Client: The target is the sulfur carrier protein ThiS from Methylophaga: MLQVQLNGEPLDINHEQTVSEFVDKQDFNGRFVIVINDEMVAKSRWQDVVIQGGDRIDIVSPISGG

The starting minibinder is: SRKLRAVLDEYAVKLHAVRHDADRSRAAMRELFEQLYKVTGDEGTLRLADSVIALFDRAVRNGRTPARFVKNVIATLRDFFLNQ

Predicted structure:
Amino acid sequence: MLQVQLNGEPLDINHEQTVSEFVDKQDFNGRFVIVINDEMVAKSRWQDVVIQGGDRIDIVSPISGG
Amino acid sequence: SRKLRAVLDEYAVKLHAVRHDADRSRAAMRELFEQLYKVTGDEGTLRLADSVIALFDRAVRNGRTPARFVKNVIATLRDFFLNQ
């Protein structure tokens, strides 16, 4: 078990995984931007960037939060 | 769209030029989002702008270089606006 933060809230994940795998499991709708440890991660890199324990993940969508 | 690509290409150059100056990078990013909004007419563009600027300020406070953030912003916005 690894613990990360998603939008400021603790979240447990069972293994290291790519951003692509992580986003697929979170069932987010629409378009959004991924930020990990204060660094934007372009969609072209989602398959190559691995989320690790202790990472701080922010998902930013222009639609959510109105 | 040709207009969105033109704006992003222009600001890739402008942001690179000021990439080591946090205040000038922030100002150039604001201009970029203003130009993107003029093309899209989409209020979501303005909300995205607010979030990206807040993230930039946080990243700089946490010791990240403006140059790295600026490079990632352009790549991310190309993906967001030109590739769905």

Where do they meet?

Consultant: Binder helices 3 and 4 cover target Val33, Val35 and Met40, bordered by acidic Asp38, Glu39 and Asp58 and basic Arg31 and Lys43. All structures and binding effects here are computed rather than measured, and may be mistaken. Each variant makes replacements in the best binder so far, the template, and is compared with it.

Client: In the binder, Arg58 forms salt bridges with target Asp38 and Asp58, while Phe80 rests on target Arg31 and Pro62. What happens with p.Arg58Glu + p.Phe80Tyr?

Consultant: Binding probably deteriorates. No reliable pose emerges, but the target's aspartates may repel glutamate.

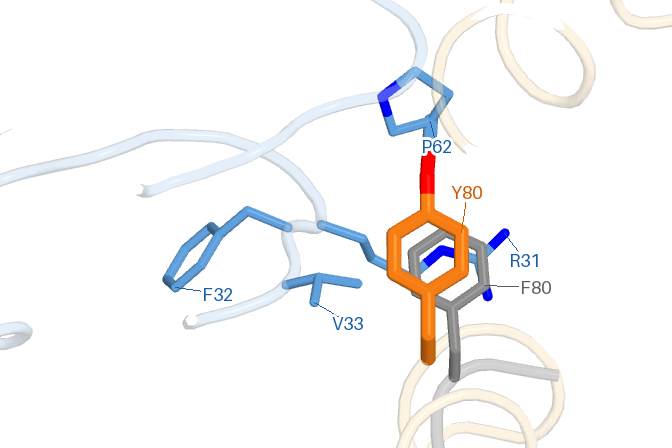
p.Phe80Tyr, old side chain gray and new orange, with target Arg31, Phe32, Val33 and Pro62 in blue. These views use one predicted model apiece and draw its polar contacts as dashes; only those that persist from model to model count as bonds in the text.

Client: Binder Asn72 hydrogen-bonds to target Glu39 and touches Met40. Claim: p.Arg58Thr + p.Asn72Leu binds better. Agree or disagree?

Consultant: Disagree; it is predicted to bind far worse. Its placement is uncertain, though losing polar partners for the target's acids is a plausible cause.

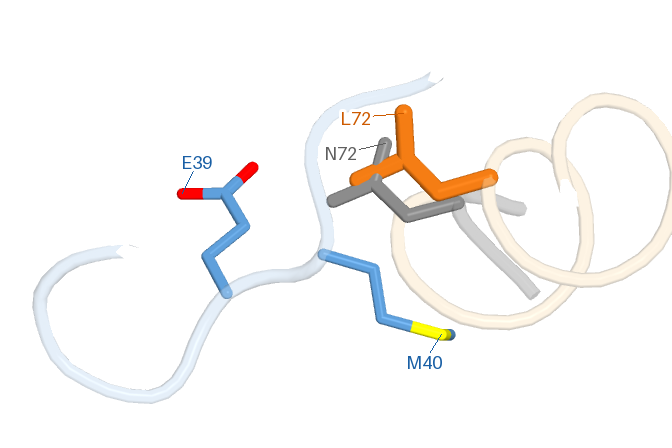
p.Asn72Leu beside target Glu39 and Met40.

Client: Binder Glu34, on helix 2, has no lasting target contact. Is p.Glu34Ile + p.Phe80Tyr an improvement?

Consultant: No, it is predicted to be on par. Ile34 makes no lasting contact either. Tyr80 still touches target Arg31 and Pro62, but lacks Phe80's backbone hydrogen bond to Arg31.

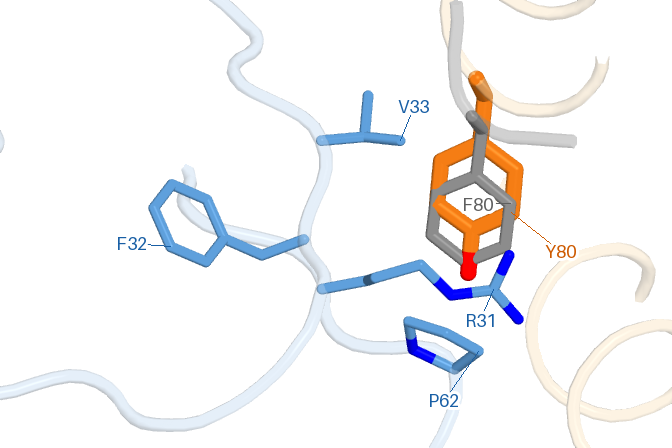
p.Phe80Tyr with target Arg31, Phe32, Val33 and Pro62.

Client: Binder Leu48 grazes target Val33, Val60 and Pro62, and terminal Gln84 grazes target Arg31 and Lys43. How would you classify p.Leu48Phe + p.Gln84Gly?

Consultant: Neutral, as modelled. Phe48 sits more firmly against leucine's neighbours, but Gly84 disengages and binder Asn72 loses its bond to target Glu39, perhaps cancelling the gain.

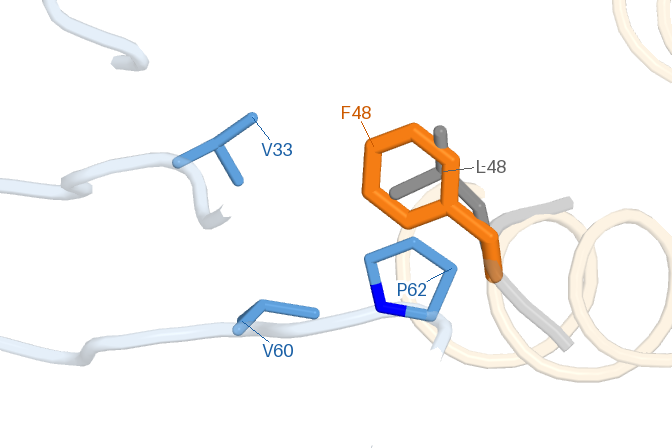
p.Leu48Phe near target Val33, Val60 and Pro62.

Client: Binder Leu55, on helix 3, leans on target Val35. What would you anticipate from p.Leu55Lys + p.Phe80Tyr?

Consultant: A large predicted improvement, making this the template. Lys55 lies along target Val35 and Val60 and forms a salt bridge with Asp58. Tyr80 keeps the backbone bond and adds target Phe32 and Val33. Tyrosine's earlier pairings bring no gain, so lysine, with its nonpolar stem and charged tip, may matter more, though neither replacement is isolated.

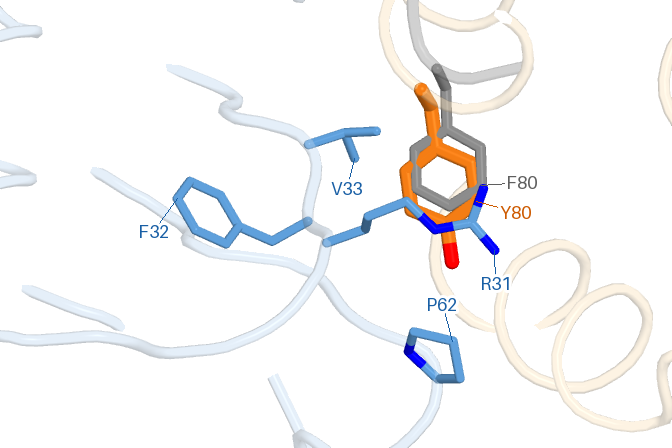
p.Phe80Tyr amid target Arg31, Phe32, Val33 and Pro62.

Client: Binder Lys55 now holds that salt bridge, and Phe69 touches target Met40. Is p.Lys55Ile + p.Phe69Trp an upgrade or a downgrade?

Consultant: A steep predicted downgrade. Trp69 adds a hydrogen bond to target Asp38's backbone, but Ile55 reaches only target Val35. Losing lysine's charge and reach likely outweighs the addition.

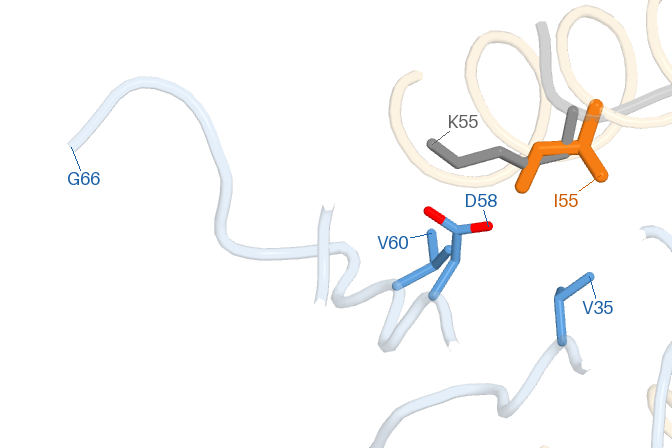
p.Lys55Ile with target Val35, Asp58 and Val60.

Client: Binder Arg47 contacts target Pro62, and Leu48 contacts target Val60. What happens with p.Arg47Glu + p.Leu48Arg?

Consultant: Binding probably deteriorates sharply. There is no dependable pose, but a charge at position 48 may suit that nonpolar patch poorly.

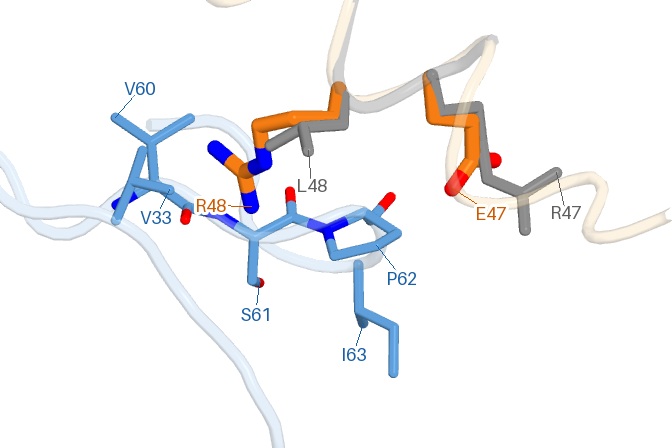
p.Arg47Glu + p.Leu48Arg laid onto the template's pose, near target Val33, Val60 and Pro62.

Client: Binder Asn72 hydrogen-bonds to target Glu39 and Met40's backbone, and Asp79 to target Lys43's backbone. Would you agree that p.Asn72Tyr + p.Asp79Thr binds better?

Consultant: I disagree; expect far weaker binding. The new contacts are unresolved, but bulky tyrosine and short, branched threonine may be unable to reproduce those bonds.

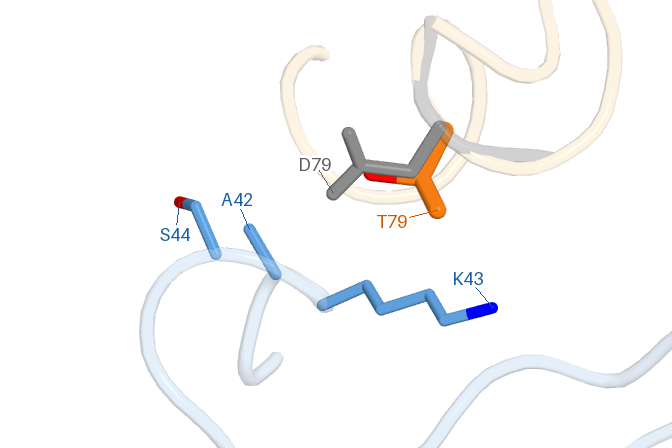
p.Asp79Thr laid onto the template's pose, by target Ala42, Lys43 and Ser44.

Client: Binder Lys55 pairs with target Asp58, and loop residue Arg64 bonds to target Asn37's backbone. Is p.Lys55Asn + p.Arg64Pro an improvement?

Consultant: No, a big predicted step backward. Asn55 keeps only target Val35, Pro64 loses contact, and binder Arg58 also releases target Asp58. Leaving that acid unpaired probably contributes.

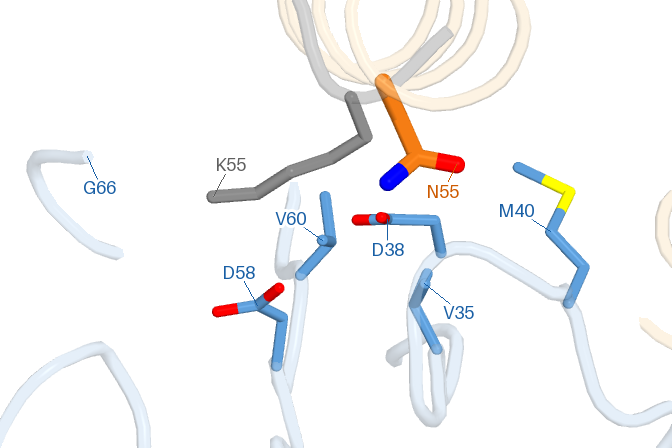
p.Lys55Asn with target Val35, Asp38, Asp58 and Val60.

Client: Binder Asp42, in a loop, has no stable contact, while Tyr80 spans target Arg31, Phe32, Val33 and Pro62. Classify p.Asp42Gln + p.Tyr80Trp.

Consultant: Strongly affinity-reducing, by prediction. Gln42 gains a hydrogen bond to target Arg31, but Trp80 loses target Phe32 and Val33, suggesting the larger ring fits poorly.

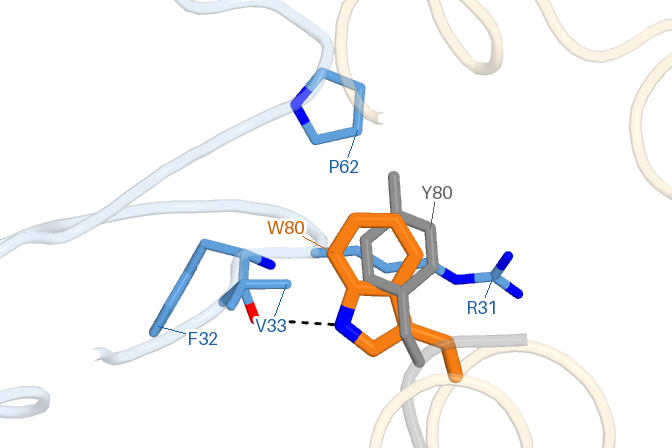
p.Tyr80Trp beside target Arg31, Phe32, Val33 and Pro62.

Client: Binder Phe81 only brushes target Arg31, as Gln84 does target Lys43. What would you anticipate from p.Phe81Lys + p.Gln84Val?

Consultant: A large predicted decline, with no trustworthy pose. Such faint contacts don't explain it; perhaps Phe81 supports the binder's own fold.

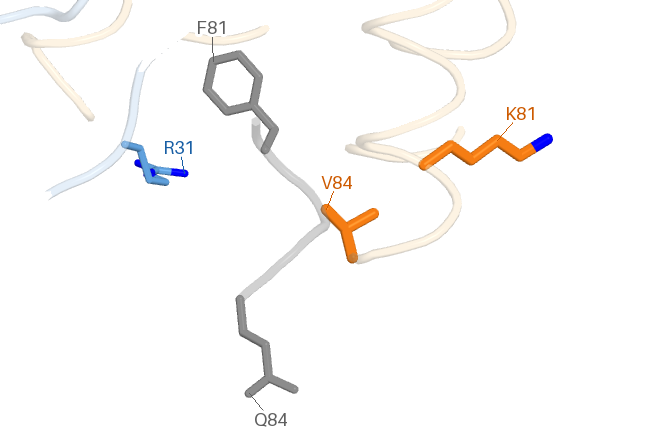
p.Phe81Lys + p.Gln84Val laid onto the template's pose, near target Arg31.

Client: Binder Ala75, on helix 4, skims target Ala42. Is p.Ala75Pro + p.Gln84Asn an upgrade or a downgrade?

Consultant: A predicted upgrade, and the new template. Both new residues remain peripheral, but binder Arg68 settles against target Glu39 and Asp79 bonds to target Ser44's backbone. Proline usually strains helices, so a small helix adjustment is conceivable, but the cause is unclear.

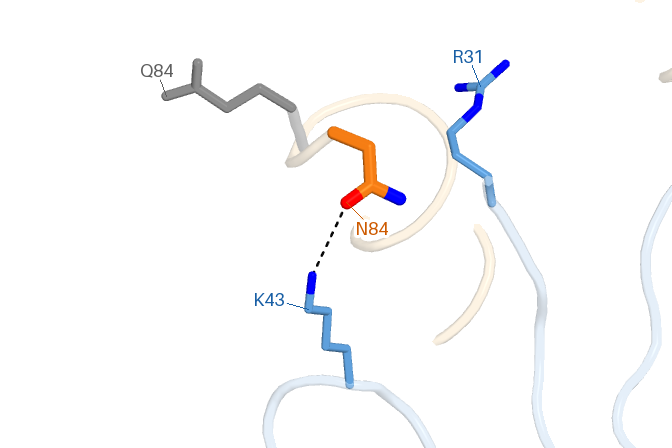
p.Gln84Asn with target Arg31 and Lys43.

Client: Binder Ser51 lightly touches target Val60 and Ser61, and Val73 rests on target Met40. What happens with p.Ser51Gln + p.Val73Thr?

Consultant: Binding probably stays level. Gln51 presses on target Val60 and bonds to the backbone of Ser61 and Ser64, while polar Thr73 nearly leaves target Met40. The effects may offset each other.

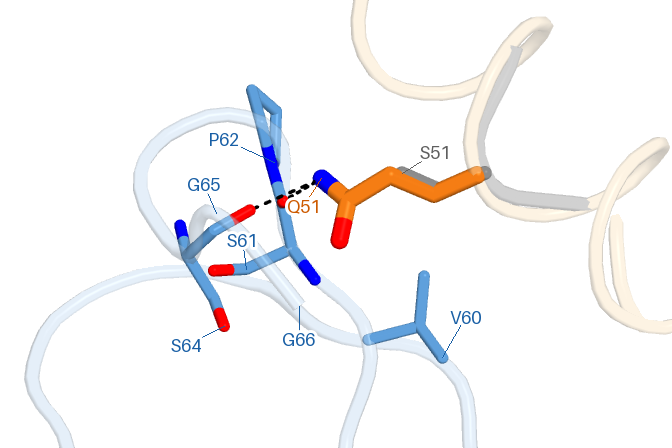
p.Ser51Gln near target Val60, Ser61 and Ser64.

Client: Binder Tyr80 covers target Arg31, Phe32 and Val33, and Asn84 grazes target Arg31 and Lys43. Claim: p.Tyr80Met + p.Asn84Asp binds better. Agree?

Consultant: Disagree; computed binding is far worse. Met80 trades target Val33 for Pro62, Asp84 disengages, and binder Lys55 slips off target Val60. A flexible chain may brace this patch less well than tyrosine.

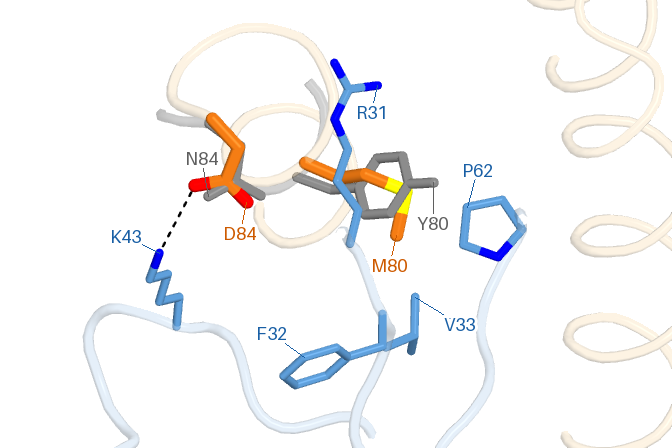
p.Tyr80Met + p.Asn84Asp with target Arg31, Phe32, Val33, Lys43 and Pro62.

Client: Binder Ala49 has no regular target contact, and Ser51 only faint ones. Is p.Ala49Gly + p.Ser51Gly an improvement?

Consultant: Yes, a predicted improvement, which becomes the template. Gly51 makes a backbone-to-backbone hydrogen bond with target Gly65. Removing the side chain may let the target's tail approach, although Gly49's share is unknown.

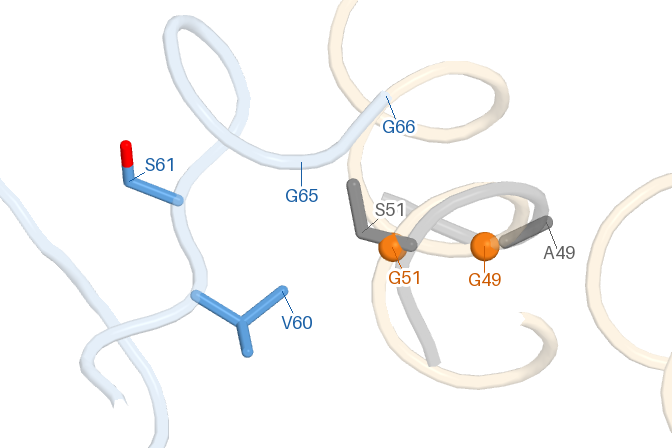
p.Ala49Gly + p.Ser51Gly near target Val60, Ser61, Gly65 and Gly66.

Client: Binder Arg58 bridges target Asp38 and Asp58 but lies near the target's positive Arg56. Classify p.Arg58Gln + p.Asn84Gln.

Consultant: Neutral, in the predictions. Gln58 loses both bridges, while binder Arg64 picks up target Asp38, itself nearing Arg56, and Gln84 meets target Arg31. Those contacts may compensate.

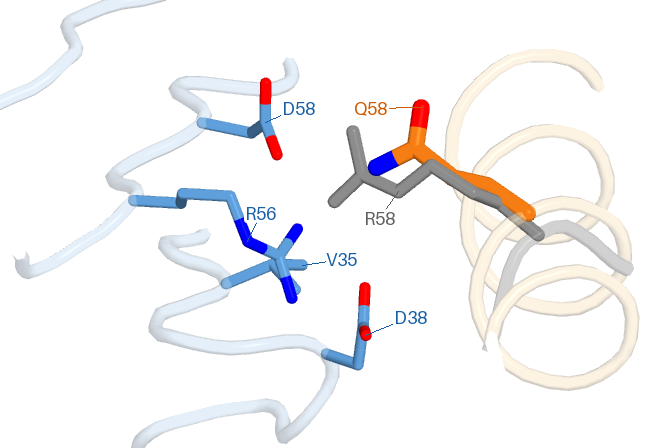
p.Arg58Gln with target Asp38, Arg56 and Asp58.

Client: Binder Ala59 touches target Asp38, and Asp79 bonds to the target backbone at Lys43 and Ser44. What would you anticipate from p.Ala59Tyr + p.Asp79Ser?

Consultant: A large predicted decline. Tyr59 adds a hydrogen bond to target Glu39, but Ser79 loses both backbone bonds. Serine probably lacks the reach and charge to hold the start of that target helix.

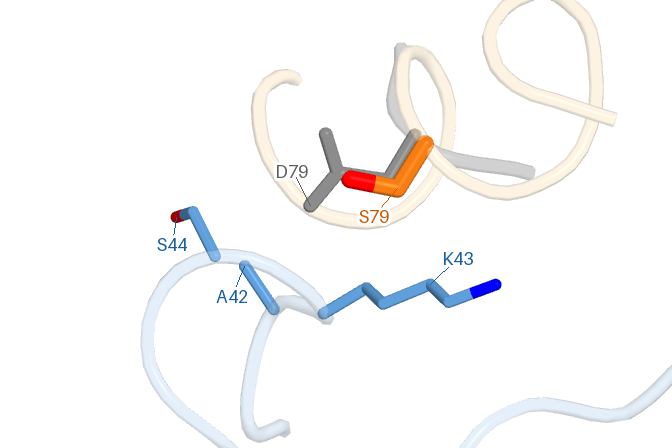
p.Asp79Ser beside target Ala42, Lys43 and Ser44.

Client: Which design ranks best overall?

Consultant: The one carrying p.Ala49Gly + p.Ser51Gly + p.Leu55Lys + p.Ala75Pro + p.Phe80Tyr + p.Gln84Asn, predicted to bind far better than the start: SRKLRAVLDEYAVKLHAVRHDADRSRAAMRELFEQLYKVTGDEGTLRLGDGVIAKFDRAVRNGRTPARFVKNVIPTLRDYFLNN

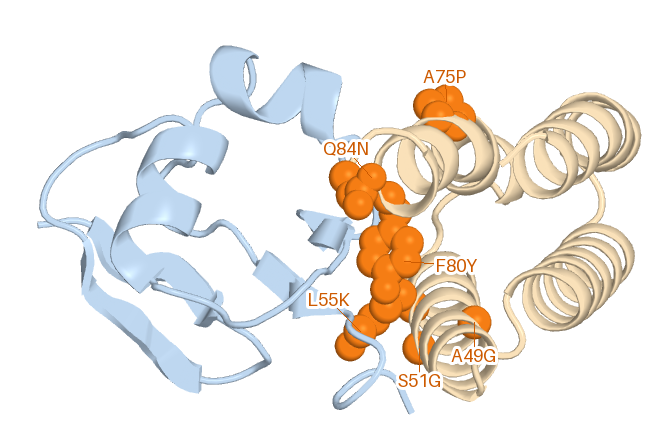
The final complex, target pale blue and binder pale orange, with side chains differing from the start as orange spheres.

Client: What does this target want from a binder?

Consultant: On helix 3, the predictions favor a long, positive side chain at 55, crossing target Val35 and Val60 to reach Asp58. They also favor glycines at 49 and 51 together, and a nonpolar residue at 48. Arg58 suits the acidic patch, though glutamine appears tolerable when other contacts compensate.

On helix 4, they favor Phe69, Val73 and Thr76 around target Met40, Asn72 and Asp79 bonding to the target's backbone, and Tyr80 against target Arg31, Phe32 and Val33, with Pro75 and Asn84 as a pair.

They disfavor variants with isoleucine or asparagine at 55, glutamate or threonine at 58, bulky residues at 72, serine or threonine at 79, tryptophan or methionine at 80, or positive charges at 48 or 81. Because the replacements come in pairs, each single-position preference remains an inference.